Client: The target is a putative ModE-family transcriptional regulator from Desulfonatronovibrionaceae, possibly just one domain of it.

Target sequence: MKSKYDVGLSVWLHTGSETIFCQGRALLLEGIEEHGSLRQAAKSLGMSYRAAWGKLKKTQDILGIDLVVLSGEQPRRYELTSRAREILNAFNSWRNRMKTIAGKEARELQELFKGAGPEK

Starting antibody Fv, numbered sequentially along each chain: VH: QVQLQQSGAELAKPGASVNLSCKASGYDVEYHEMHWVKQRPGQGLEWIGYIDFFMGYTSYNQQFKDKATLTADKSSSTAYMQLSRLTYEDSSVYYCARMYFDDYTTDSYLDVWGTGTTVTVSS VL: DVLMTQIPLSLPVSLGDQASISCRSSQNLVDSKGDNDLEWYLQKPGQSPKLLIYKASNRASGVPDRFSGSGSGTDFTLKISRVEAEDLGVYYCFQDHQDISTFGSGTKLEIK

This is the structural model for those sequences.
Amino acid sequence: MKSKYDVGLSVWLHTGSETIFCQGRALLLEGIEEHGSLRQAAKSLGMSYRAAWGKLKKTQDILGIDLVVLSGEQPRRYELTSRAREILNAFNSWRNRMKTIAGKEARELQELFKGAGPEK
Amino acid sequence: QVQLQQSGAELAKPGASVNLSCKASGYDVEYHEMHWVKQRPGQGLEWIGYIDFFMGYTSYNQQFKDKATLTADKSSSTAYMQLSRLTYEDSSVYYCARMYFDDYTTDSYLDVWGTGTTVTVSS
Amino acid sequence: DVLMTQIPLSLPVSLGDQASISCRSSQNLVDSKGDNDLEWYLQKPGQSPKLLIYKASNRASGVPDRFSGSGSGTDFTLKISRVEAEDLGVYYCFQDHQDISTFGSGTKLEIK
Repeated sequence: MKSKYDVGLSVWLHTGSETIFCQGRALLLEGIEEHGSLRQAAKSLGMSYRAAWGKLKKTQDILGIDLVVLSGEQPRRYELTSRAREILNAFNSWRNRMKTIAGKEARELQELFKGAGPEK
Repeated sequence: QVQLQQSGAELAKPGASVNLSCKASGYDVEYHEMHWVKQRPGQGLEWIGYIDFFMGYTSYNQQFKDKATLTADKSSSTAYMQLSRLTYEDSSVYYCARMYFDDYTTDSYLDVWGTGTTVTVSS
Repeated sequence: DVLMTQIPLSLPVSLGDQASISCRSSQNLVDSKGDNDLEWYLQKPGQSPKLLIYKASNRASGVPDRFSGSGSGTDFTLKISRVEAEDLGVYYCFQDHQDISTFGSGTKLEIK
């Protein structure tokens, strides 16, 4: 069964007022892995370089771990640490499970919009 | 006040190496890049490469990848460039310049330049 | 590598003239937010280069409004509406689109 309208979901972990890990940081880590460059990862996400550094460093400081390492010999690349990959995979898995649950639980709301919208 | 202090003039023979330094003050180097630029007498600017102060990520102009080696020490806020296997064509002024990154926007540019270090390669 | 071509290489002017300098990139310099990764620098005799324009059209702090930048993608122009003596020197365009940056060859603005 398909709905005309899809469900979006935002999840994150925090401690007090501090965000520890969120989809934005997951996307940043994926961008670093893809580009090997924090500058290019930030650019691809439309994020300021300083904000990208701040988010990465904040998570590293709160958790007391390294998320990236500079690897190789010309060209050297930023790569994810084993711990960062574990965190990324766990976060993406968690988000995907929650998105599936949110989709199932949203049927009542989707039915209220049935037959509405520009393509009625 | 943001300043870049470059090391003094170098005189070297063909085949030697030199090490240039660029000490930054007045800002947190970890959030910015240091770029290096060559200018031969009477000639234009040539971009050499950059280094970040986080873990020392570097990017080089292809023409300089076998000539220049960039390193950085964030504890002393100093960037370094080694020029190897010097030839007469390496006689130039070498600038360091900070790539500024804005706090809130994606704006970036080379906002502060050192005064340059003259390298003279002579037999 | 991105090639940056500047025209003209030398631009003789009289004080008070309008000056126009062209810069062409071999690659599109538009980033994911729609901004152009192109800058203009001025190097006066005996000095280090100084920023004039960033993101193709934004004047840096302290740059007079007689300087204006325009263009997008691969074609860019720097204009000086009324040349003053302090404007003489060599103008460089600079691309910072990816991990490798490039200066243009330079345009010398000089008195006729």

Consultant: The structures are computed, so every effect on binding is a prediction rather than a measurement.

Client: What does heavy-chain E33R do?

Consultant: It is predicted to bind far worse. E33, in CDR-H1, forms a salt bridge with target R39, and the mutant yields no reliable model of the complex. Replacing that attraction with repulsion between arginines is the likely cause.

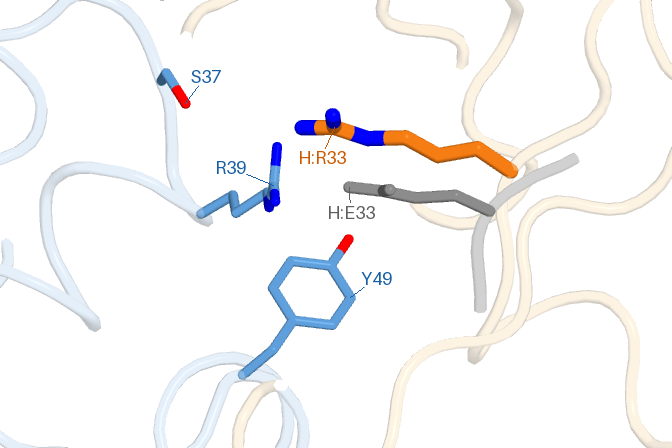
Heavy-chain E33R near target S37, R39 and Y49, with the old side chain gray, the new one orange and target residues blue. The close-ups each come from a single predicted structure, whose polar contacts are dashed; the description keeps to bonds found in a majority of the models.

Client: And heavy-chain D52E, in CDR-H2?

Consultant: This mutant ranks better and becomes the template. Aspartate hydrogen-bonds to target Y78. Glutamate keeps that bond, rests against Y78 and also hydrogen-bonds to target Y49, so its extra reach seems useful. Nearby, heavy-chain F54 gains contact with target L38, while heavy-chain M55 loses its backbone hydrogen bond to Y78.

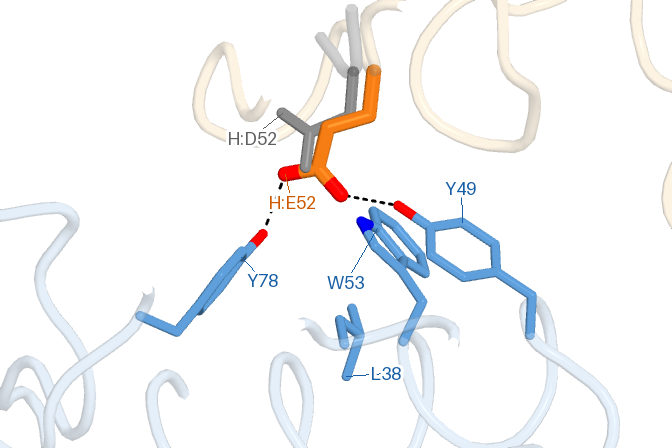
Heavy-chain D52E with target L38, Y49, W53 and Y78.

Client: How about light-chain S101D?

Consultant: It is expected to help, and joins D52E in the template. This CDR-L3 serine has no consistent target contact, whereas aspartate forms a salt bridge with target R39. Light-chain D96 gives up its own bridge to R39, so the benefit may come from a better-placed charge.

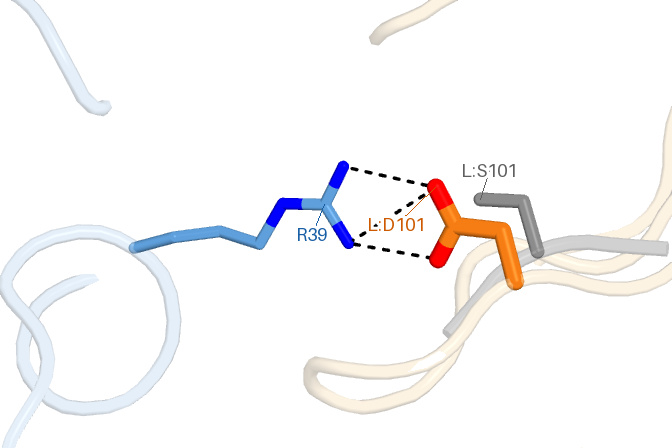
Light-chain S101D with target R39.

Client: What happens with heavy-chain T106M, in CDR-H3?

Consultant: It ranks about the same, so the template keeps threonine. Both residues touch target G46 and M47, and the longer methionine also reaches target K43. Light-chain H97 loses its backbone hydrogen bond to K43, and the exchange brings no evident gain.

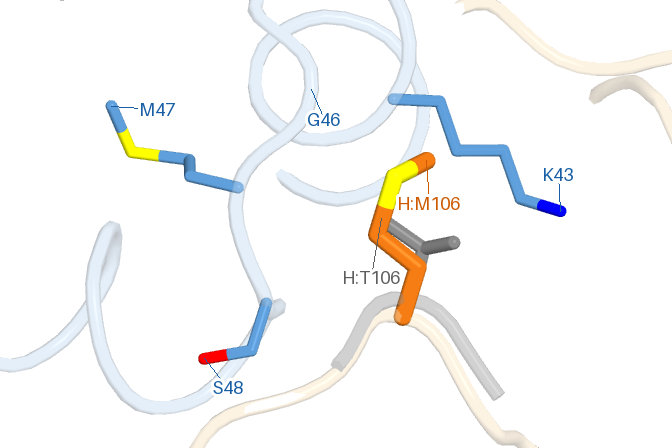
Heavy-chain T106M with target K43, G46, M47 and S48.

Client: What about light-chain D101W?

Consultant: That is expected to hurt badly, and aspartate stays. Tryptophan lies against target R39 but cannot form the salt bridge. Heavy-chain F101 gains contact with R39 and light-chain D31 with target K43. However, heavy-chain Y50 and light-chain Q98 lose their hold on R39, and light-chain D99 loses contact with target Q40. The bulky ring probably disturbs the whole neighborhood.

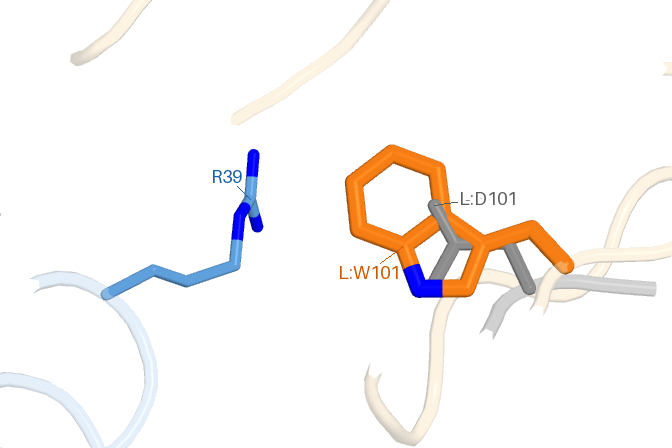
Light-chain D101W with target R39.

Client: How does heavy-chain Y31R fare?

Consultant: Predicted binding is essentially unchanged, and tyrosine remains. In CDR-H1, it leans on target R50 and W53. Arginine keeps both contacts, though it brings a positive charge close to R50. Perhaps its long side chain covers enough of the same surface to compensate.

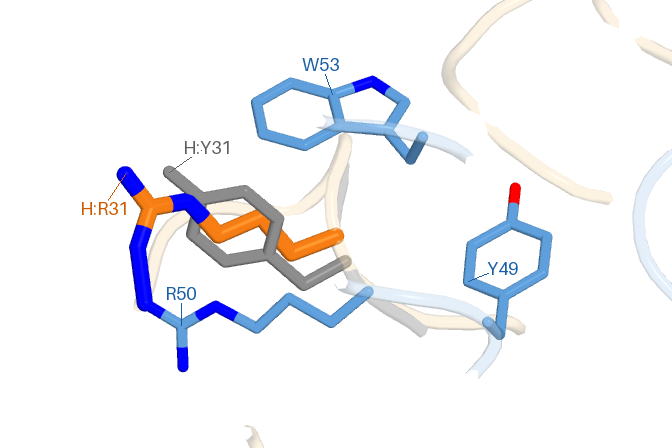
Heavy-chain Y31R with target Y49, R50 and W53.

Client: And heavy-chain F101I, in CDR-H3?

Consultant: It ranks far worse, so phenylalanine stays. Both side chains touch target Y49, and heavy-chain T106 even gains contact with target S48. But heavy-chain F54 loses target L38 and L56, and heavy-chain M55 loses target V68. The flat ring may seat the antibody so that CDR-H2 meets this hydrophobic patch, which a smaller, branched residue may not manage.

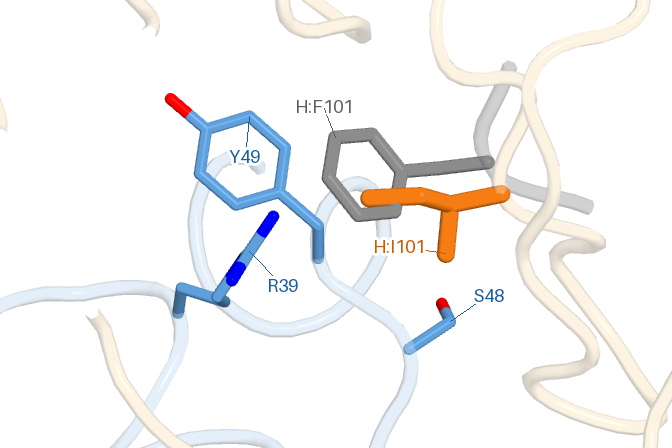
Heavy-chain F101I with target R39, S48 and Y49.

Client: What does light-chain D99E do?

Consultant: It ranks level with the template and is not adopted. Either acid at this CDR-L3 position hydrogen-bonds to target S37 and touches target Q40, so length seems unimportant. Elsewhere, heavy-chain F54 gains contact with target Y78, and light-chain H97 loses its bond to target K43.

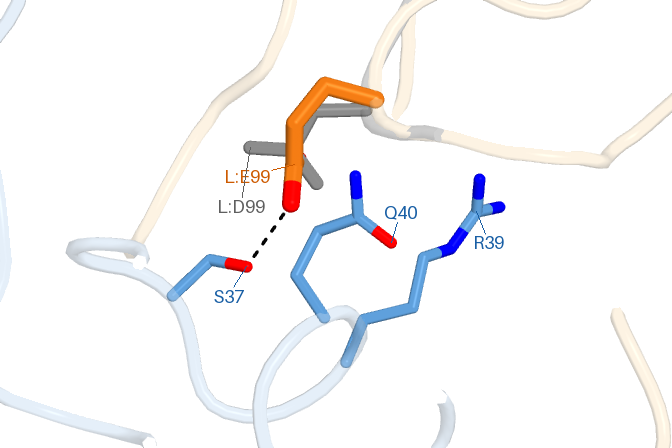
Light-chain D99E with target S37, R39 and Q40.

Client: What about light-chain S32A, in CDR-L1?

Consultant: It is expected neither to help nor to hurt, and serine stays. Serine hydrogen-bonds to the backbone of target K43 and G46, while alanine simply touches target S44. Light-chain H97 also loses its bond to K43. These bonds may add little, since water can satisfy exposed backbone groups too.

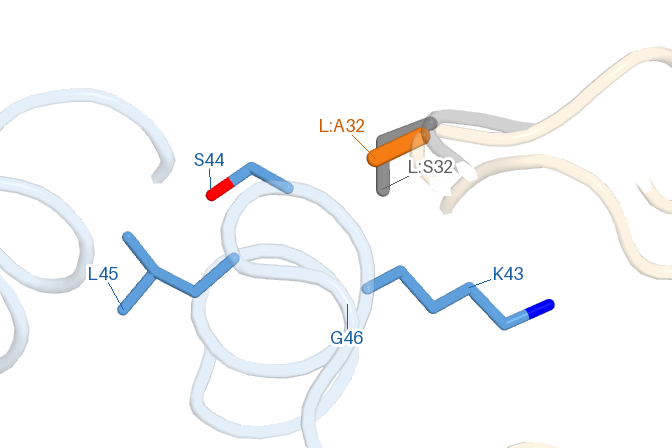
Light-chain S32A with target K43, S44, L45 and G46.

Client: And heavy-chain G56V, in CDR-H2?

Consultant: The ranking hardly moves, so glycine remains. Either residue only grazes target L70, which suggests valine has little surface to bury here. Heavy-chain F54 trades contact with target L38 for target Y78.

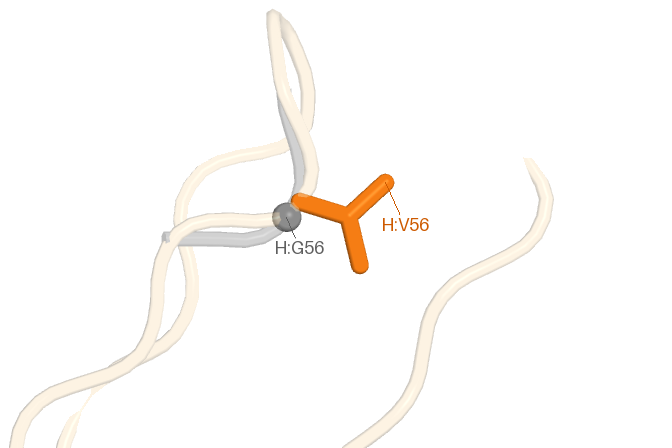
Heavy-chain G56V, with no target residue close enough to be drawn.

Client: How about light-chain D37E?

Consultant: The mutant is predicted to bind about as well as the template, which keeps aspartate. Both acids form a salt bridge from CDR-L1 to target K43, whose flexible side chain can presumably accommodate either length. Light-chain H97 again loses its bond to K43.

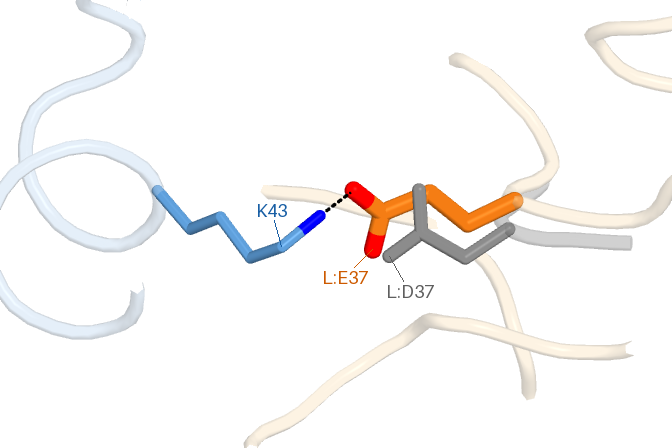
Light-chain D37E with target K43.

Client: What happens with light-chain D96I?

Consultant: It ranks much the same and is not carried forward. This CDR-L3 position keeps its backbone hydrogen bond to target K43, which needs no particular side chain. Its salt bridge with target R39 is already gone in the template, which probably explains why the charge is dispensable.

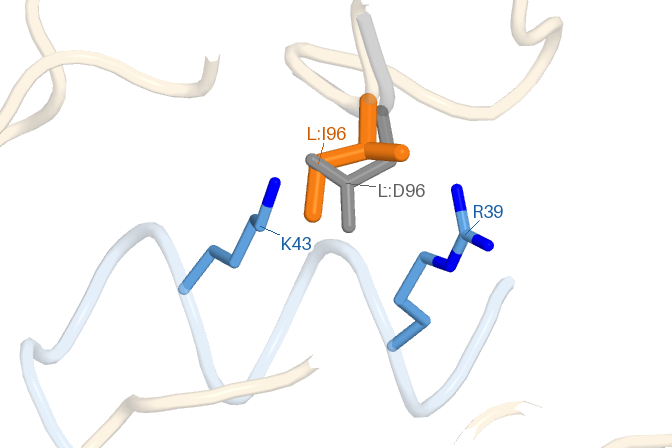
Light-chain D96I with target R39 and K43.

Client: And its neighbor, light-chain H97T?

Consultant: Predicted binding holds steady, and histidine stays. Its backbone hydrogen bond to target K43 disappears, with threonine only brushing that residue. The bond appears to contribute little.

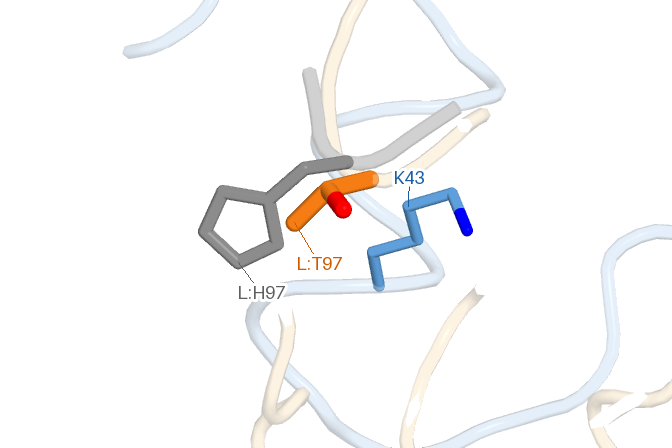
Light-chain H97T with target K43.

Client: What about light-chain H97F?

Consultant: It ranks alongside the template, which is unchanged. Phenylalanine preserves the backbone hydrogen bond to target K43, but its ring finds no new partner. The position seems tolerant of quite different side chains.

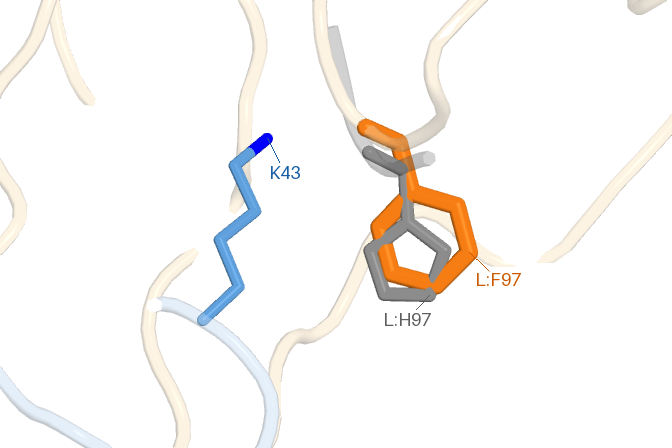
Light-chain H97F with target K43.

Client: How does heavy-chain Y50K fare?

Consultant: It is predicted to bind worse, so tyrosine stays. This CDR-H2 ring lies against target R39, and lysine replaces it with a like charge that probably repels the arginine. Light-chain D96 gains a backbone hydrogen bond to R39, but heavy-chain E52 no longer rests against target Y78, and heavy-chain F54 loses target L38.

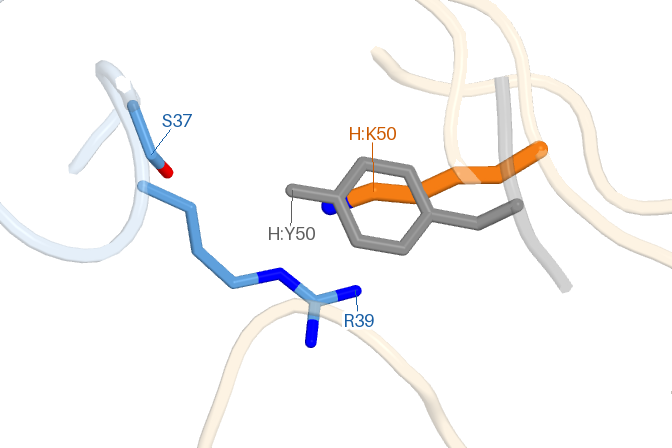
Heavy-chain Y50K with target S37 and R39.

Client: And heavy-chain D103E, in CDR-H3?

Consultant: This substitution is expected to help and enters the template. Aspartate has a salt bridge with target R50 and a backbone hydrogen bond to target S48. Glutamate keeps the bridge and also lies along R50, while heavy-chain D102 takes over the bond to S48. Heavy-chain E52 gains packing against target Y49, heavy-chain F54 trades target L38 for Y78, and light-chain H97 loses its bond to target K43. The longer acid plausibly fits R50 more snugly.

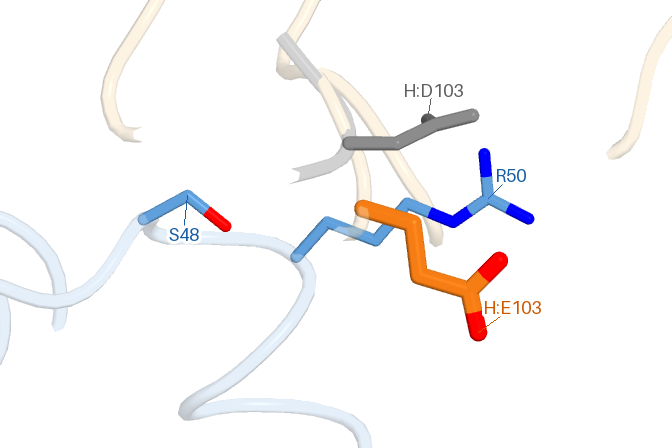
Heavy-chain D103E with target S48 and R50.

Client: Which design comes out best overall?

Consultant: The one combining heavy-chain D52E/D103E with light-chain S101D. It ranks far better than the starting antibody, and its interface is predicted with confidence.

Final sequence: VH: QVQLQQSGAELAKPGASVNLSCKASGYDVEYHEMHWVKQRPGQGLEWIGYIEFFMGYTSYNQQFKDKATLTADKSSSTAYMQLSRLTYEDSSVYYCARMYFDEYTTDSYLDVWGTGTTVTVSS VL: DVLMTQIPLSLPVSLGDQASISCRSSQNLVDSKGDNDLEWYLQKPGQSPKLLIYKASNRASGVPDRFSGSGSGTDFTLKISRVEAEDLGVYYCFQDHQDIDTFGSGTKLEIK

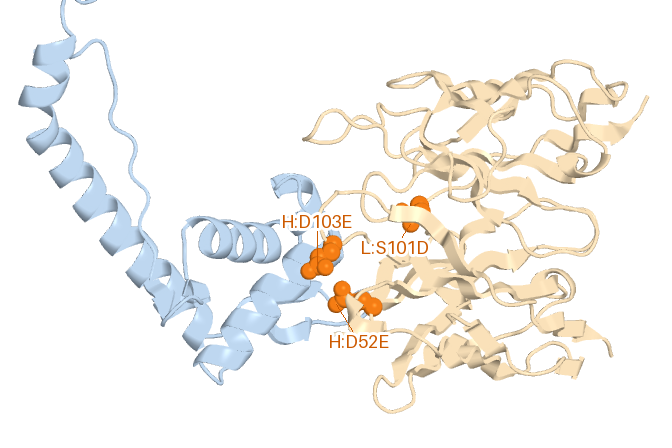
The whole final complex, with the target pale blue, the antibody pale orange and side chains that differ from the start as orange spheres.

Client: What does this target want from a binder?

Consultant: The predictions favor well-placed acids facing its helical arginines. Target R39 pairs with heavy-chain E33 and light-chain D101, with the ring of heavy-chain Y50 alongside. At target R50, glutamate is preferred to aspartate at heavy-chain 103. Glutamate also suits heavy-chain 52, where it reaches both target Y49 and Y78.

They also favor the aromatic heavy-chain F101 against target Y49. Heavy-chain F54, M55 and Y57 cover the hydrophobic surface around target W53, L56, V68, L70 and Y78, although their own importance is untested. The region around target K43 and G46 tolerates each substitution tried without rewarding any.

The changes to avoid, according to these predictions, are positive charges beside target R39, tryptophan at light-chain 101, and trading the ring of heavy-chain F101 for a branched side chain such as isoleucine.